Biochemist: The target is competence protein ComFB from Gemmatimonadota: MIVNVMEHHVVEAYERLKAIVADFEDSPEHREDVVVYALNRLPPKYVVTHEGKAVTEAALDAPQHRTAIEVQVIEALRQVARVPRSKRRHSQGGG

The starting design is a 63-residue minibinder: SNPYPDSDIQRAARLLAGVLKDLSPRIREALRQVLKRKVARNPGGEEFIDDAFDRALAIIAAQ

Predicted complex (target, then binder):
Amino acid sequence: MIVNVMEHHVVEAYERLKAIVADFEDSPEHREDVVVYALNRLPPKYVVTHEGKAVTEAALDAPQHRTAIEVQVIEALRQVARVPRSKRRHSQGGG
Amino acid sequence: SNPYPDSDIQRAARLLAGVLKDLSPRIREALRQVLKRKVARNPGGEEFIDDAFDRALAIIAAQ
Repeated sequence: MIVNVMEHHVVEAYERLKAIVADFEDSPEHREDVVVYALNRLPPKYVVTHEGKAVTEAALDAPQHRTAIEVQVIEALRQVARVPRSKRRHSQGGG
Repeated sequence: SNPYPDSDIQRAARLLAGVLKDLSPRIREALRQVLKRKVARNPGGEEFIDDAFDRALAIIAAQ
């Protein structure tokens, strides 16, 4: 039961922030792209126990950490919106 | 009181400026409220966000 605590924070931020990026196409594939993009640019916080999770969540409550998470998710949304999978297919095919 | 170092506020402001510069003023303010709500339970959290956000807008205006 190893979990990266950042995952649920990124997913929660995605759900709240996706409407803010006007050109973002919300699909299961784009959700995965956004979440992976953001997670790879944030320090992972792996925990095993409920106690380890609680300590880690308390440390992540600081607003500087919350801001960093939200910024990375906004950047991920903007990046995926700039080159969505549908446009990548068209760009490759239309060349 | 200010429980957060100025350097943390400034770093957050630079990060915010990078994303805000491409957003409309209405959407910038919506994002400010989203961030403030997320940190509302933290002492000084809303003040941190407002300060970082205002600095980010000043950075954008200077460009």

Where do they meet?

Structural biologist: On a helical surface of the target. P63, T67, V71 and I74 offer nonpolar packing, as do L17 and I20, among polar residues including R16, D61, Q64, R66, E70 and R78. All the structures are computer models, and the binding effects are predicted from them rather than measured.

Biochemist: If the binder carries F48->P, does binding get stronger?

Structural biologist: No, it is predicted to weaken sharply. F48, in the binder's third helix, rests against target P63 and Q64. Proline removes the aromatic ring and may distort the helix, and no reliable bound arrangement emerges.

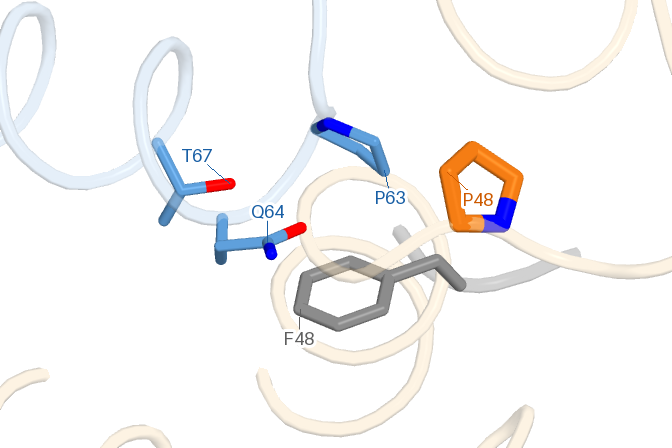
F48->P laid onto the earlier pose, with the old side chain gray, the new one orange, and target P63, Q64 and T67 blue. Here and below, any dashes link polar atoms that lie close in one sampled model; only those that persist from model to model count as bonds in the text.

Biochemist: Tell me plainly whether L15->S/K38->R helps or harms.

Structural biologist: Neither, really, in the prediction. In the binder's first helix, serine 15 still touches target V71. In the second, arginine 38 keeps a positive charge near target R16 and R66, so any repulsion presumably persists.

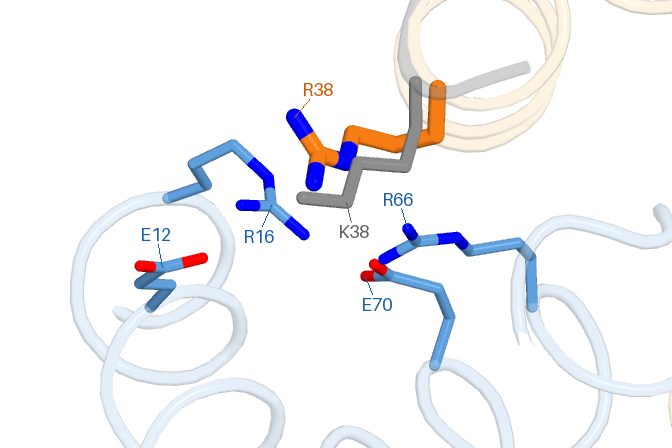
K38->R with target E12, R16, R66 and E70.

Biochemist: How does binding shift, if at all, with V19->L?

Structural biologist: Predicted binding hardly shifts. This first-helix valine meets target I74 and E75. The longer leucine also reaches V71, but to no evident benefit.

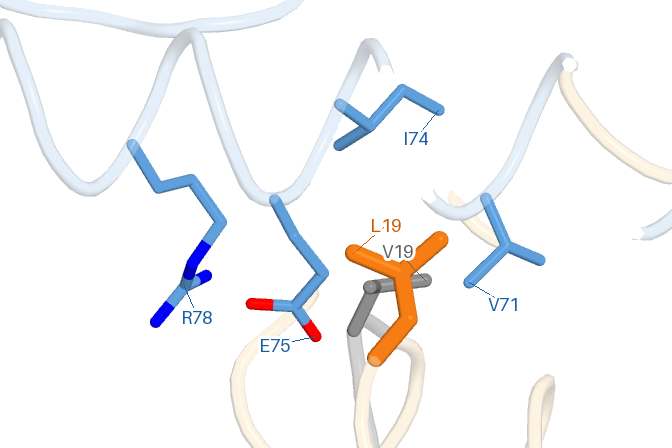
V19->L with target V71, I74, E75 and R78.

Biochemist: Does I49->T give the target a stronger partner than the running best?

Structural biologist: No, a far weaker one is predicted, with no dependable placement. I49, in the binder's third helix, only grazes target T67, so its contacts don't explain this. It may support the binder's own fold.

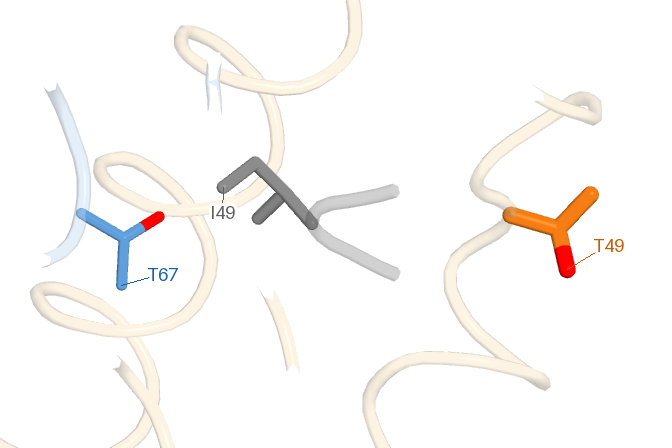
I49->T laid onto the earlier pose, with target T67.

Biochemist: Is it true that Y4->I/L35->K binds more poorly than the running best?

Structural biologist: Yes, far more poorly by prediction, and the complex becomes uncertain. Beforehand, binder loop residue Y4 lies against target P63, and second-helix L35 against E70. Lysine might pair with E70 but could also be repelled by target R16. This design can't separate the two mutations.

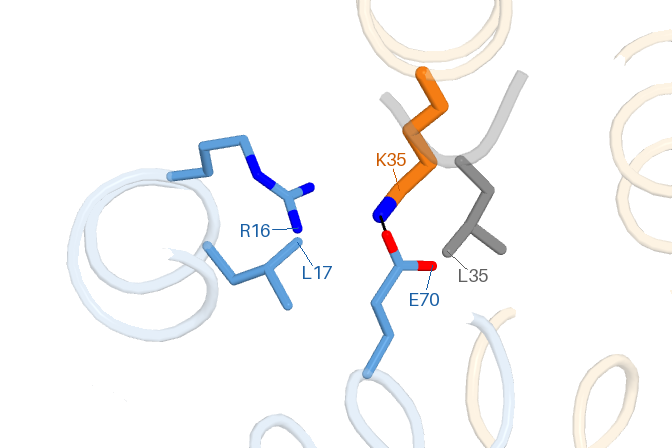
L35->K with target R16, L17 and E70.

Biochemist: Quick check on F48->Q: gain, loss, or wash?

Structural biologist: A large predicted loss, without a convincing docked structure. Glutamine suits helices, which suggests that the trouble is losing the ring against target P63 and Q64.

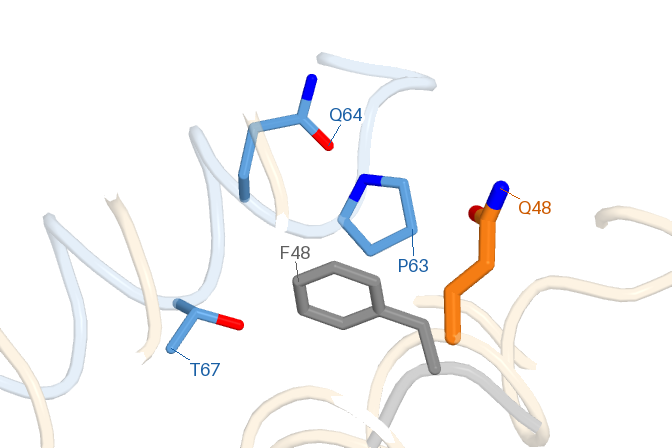
F48->Q with target P63, Q64 and T67.

Biochemist: Would D22->E strengthen binding?

Structural biologist: No, computed binding stays about the same. D22, in the binder's first helix, forms a salt bridge with target R78. Glutamate keeps contact but loses the bridge, so that pairing seems to contribute little. The starting design remains the running best.

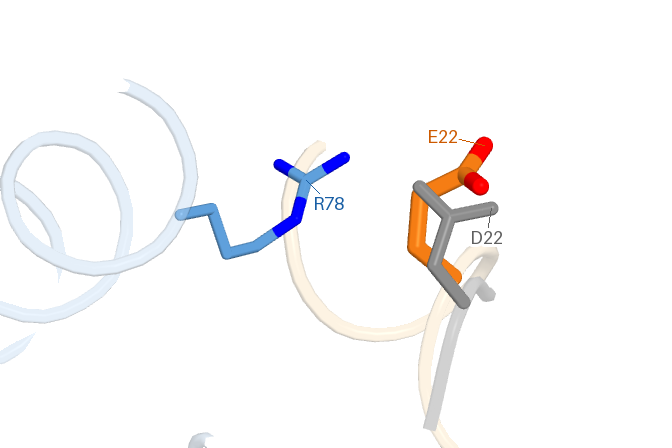
D22->E with target R78.

Biochemist: Does K38->S/N42->R help or harm?

Structural biologist: It helps predicted binding, and both mutations carry forward. Serine 38 removes a positive charge beside target R16 and R66 and hydrogen-bonds to E70. In the binder's loop, arginine 42 keeps asparagine's hydrogen bond to the backbone of target D61 and adds a salt bridge to its side chain. Both plausibly improve the charge match, but neither can be credited alone.

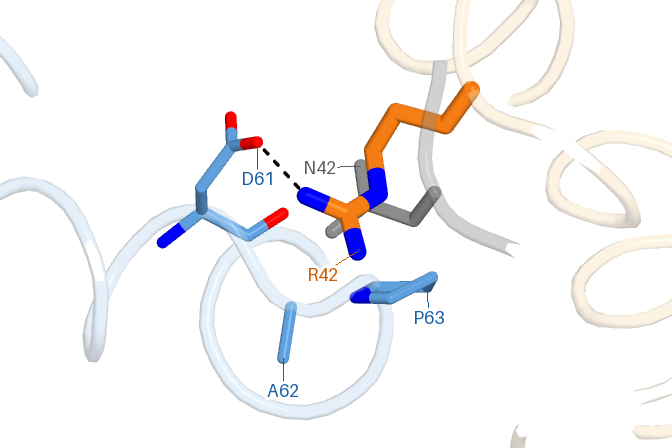
N42->R with target D61, A62 and P63.

Biochemist: Which way, if any, does L15->W/F48->A move binding?

Structural biologist: Steeply downward in the prediction, leaving no trustworthy pose. In the running best, binder L15 sits against target A68 and V71, where tryptophan may be too bulky. Alanine, meanwhile, strips away the ring that covers target P63 and Q64. Either could be responsible.

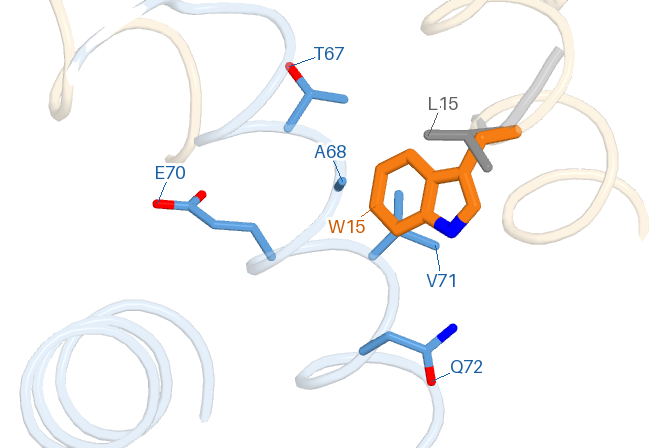
L15->W laid onto the earlier pose, with target T67, A68, E70, V71 and Q72.

Biochemist: Does V19->W/F48->Y make a stronger partner?

Structural biologist: No, a much weaker one is expected, and its placement is unresolved. Binder V19 now nestles against target V71 and I74, which tryptophan could crowd. Tyrosine keeps a ring at 48 but adds a hydroxyl that may not fit near target P63 and Q64. Whether tyrosine alone is tolerated stays open.

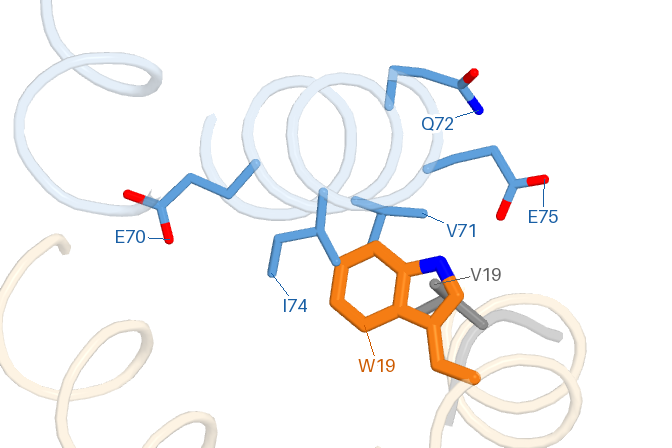
V19->W with target E70, V71, Q72, I74 and E75.

Biochemist: Is F48->D a poorer binder than the running best, or a comparable or stronger one?

Structural biologist: Far poorer, as modelled, with no credible complex. Aspartate puts a short, charged group where phenylalanine covers target P63 and Q64, probably sacrificing packing and making burial costly.

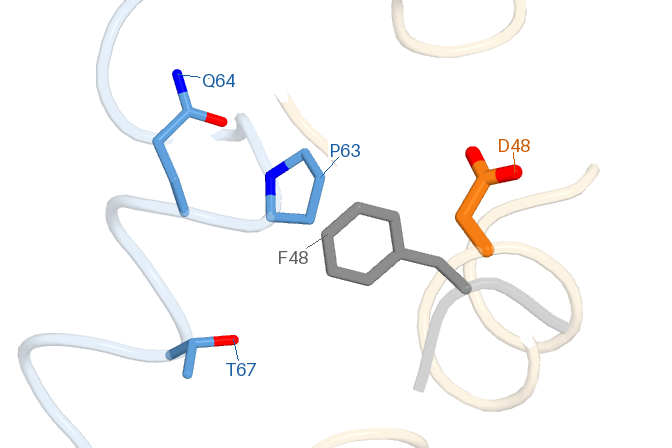
F48->D with target P63, Q64 and T67.

Biochemist: L35->S: gain, loss, or wash?

Structural biologist: A predicted gain, and it joins the running best. Leucine presses a nonpolar side chain against target E70, whereas serine hydrogen-bonds to it. That glutamate now has binder S35 and S38 as partners, which likely compensates it better for the water it loses on binding.

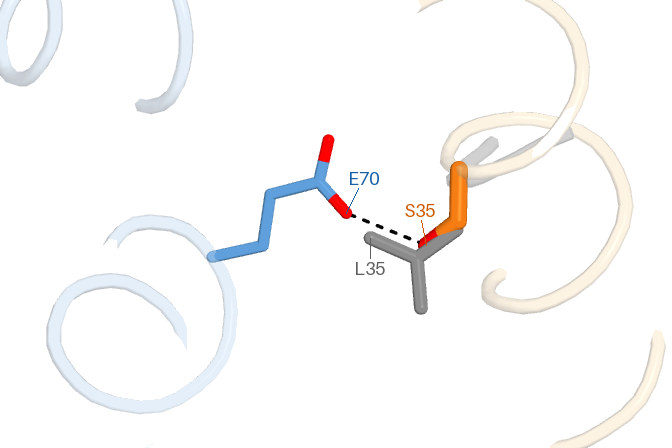
L35->S with target E70.

Biochemist: If the binder now carries Y4->I, does it hold more tightly?

Structural biologist: No, predicted binding weakens instead, so tyrosine stays. Both side chains touch target P63, so the contacts don't show why. A flat aromatic face may fit against proline better than a branched chain does.

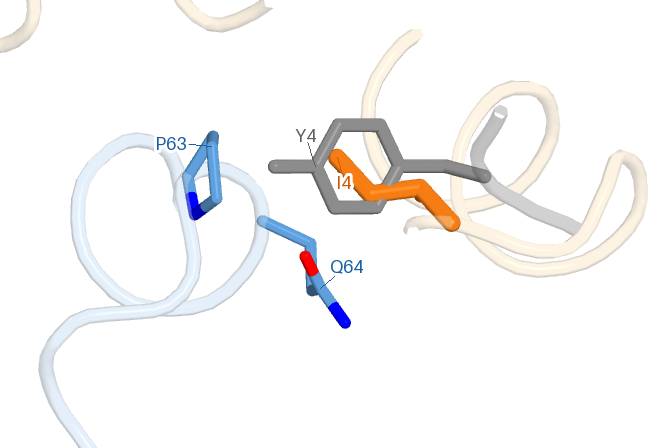
Y4->I with target P63 and Q64.

Biochemist: Plainly, does D8->Y help or harm?

Structural biologist: Neither, by prediction. D8, in the binder's first helix, hydrogen-bonds to target Q64. Tyrosine loses that bond but still lies against Q64, so either the bond matters little or the ring makes up for it. Aspartate is retained.

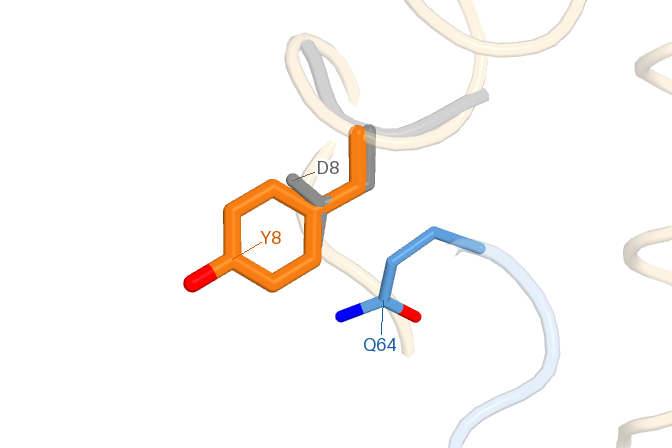
D8->Y with target Q64.

Biochemist: How does binding shift, if at all, with L31->F?

Structural biologist: Strongly upward in the prediction, making this the running best. From the binder's second helix, leucine reaches only target I74. Phenylalanine keeps that contact and extends to L17, I20 and E70. The larger ring appears to fill a mostly hydrophobic space between target helices.

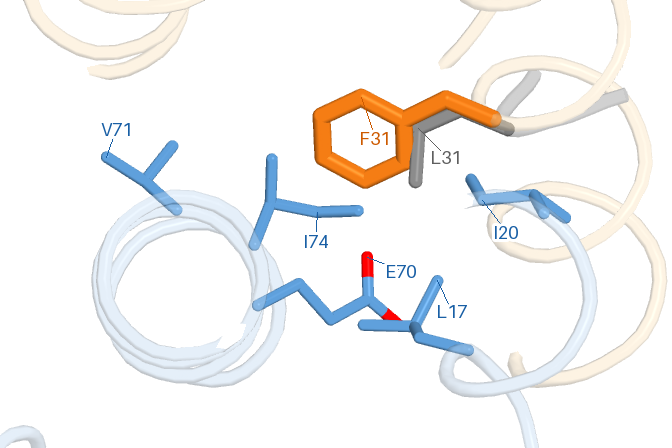
L31->F with target L17, I20, E70, V71 and I74.

Biochemist: Does L15->Q give the target a stronger partner?

Structural biologist: No, a roughly equivalent one is predicted. Leucine rests on target A68 and V71, while glutamine only brushes them, suggesting that this packing is dispensable. Leucine stays.

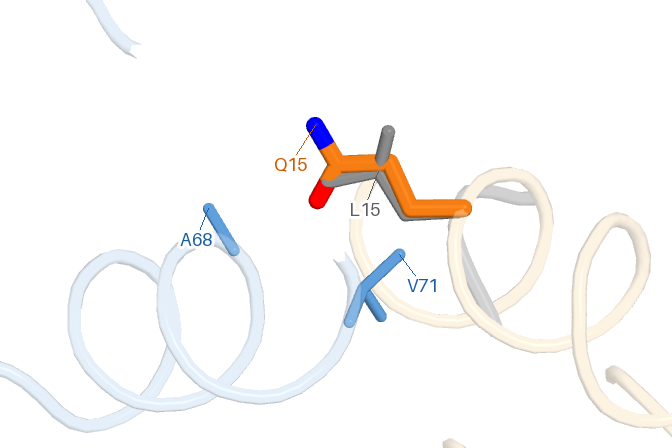
L15->Q with target A68 and V71.

Biochemist: Which design is best overall?

Structural biologist: The one carrying L31->F/L35->S/K38->S/N42->R, which has a confidently modelled interface and is predicted to bind far better than the start. Its sequence is: SNPYPDSDIQRAARLLAGVLKDLSPRIREAFRQVSKRSVARRPGGEEFIDDAFDRALAIIAAQ

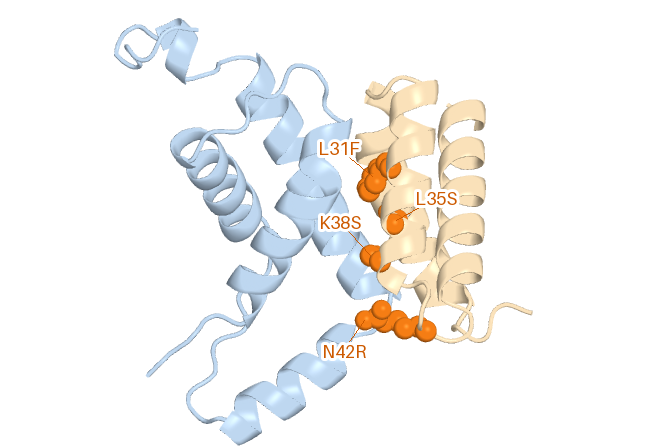
The final complex, with the target pale blue, the binder pale orange, and side chains that differ from the start as orange spheres.

Biochemist: So what does this target want from a binder?

Structural biologist: The predictions favor aromatic rings on its nonpolar patches: binder F31 against target L17, I20 and I74, F48 against P63 and Q64, and Y4 against P63. For the target's acidic residues, they favor small hydrogen-bond donors at binder 35 and 38 facing E70, and arginine at 42 facing D61, though the evidence for S38 and R42 is joint. They also favor keeping binder I49, perhaps for the fold.

Binder positions 8, 15, 19 and 22 accept some substitutions with little predicted effect. Tryptophan at 15 or 19 is suspect, but appears only alongside mutations at 48. The things to avoid are leucine against target E70, probably a positive charge at binder 38 beside target R16 and R66, and above all trading the binder's F48 ring for proline or a polar or charged side chain.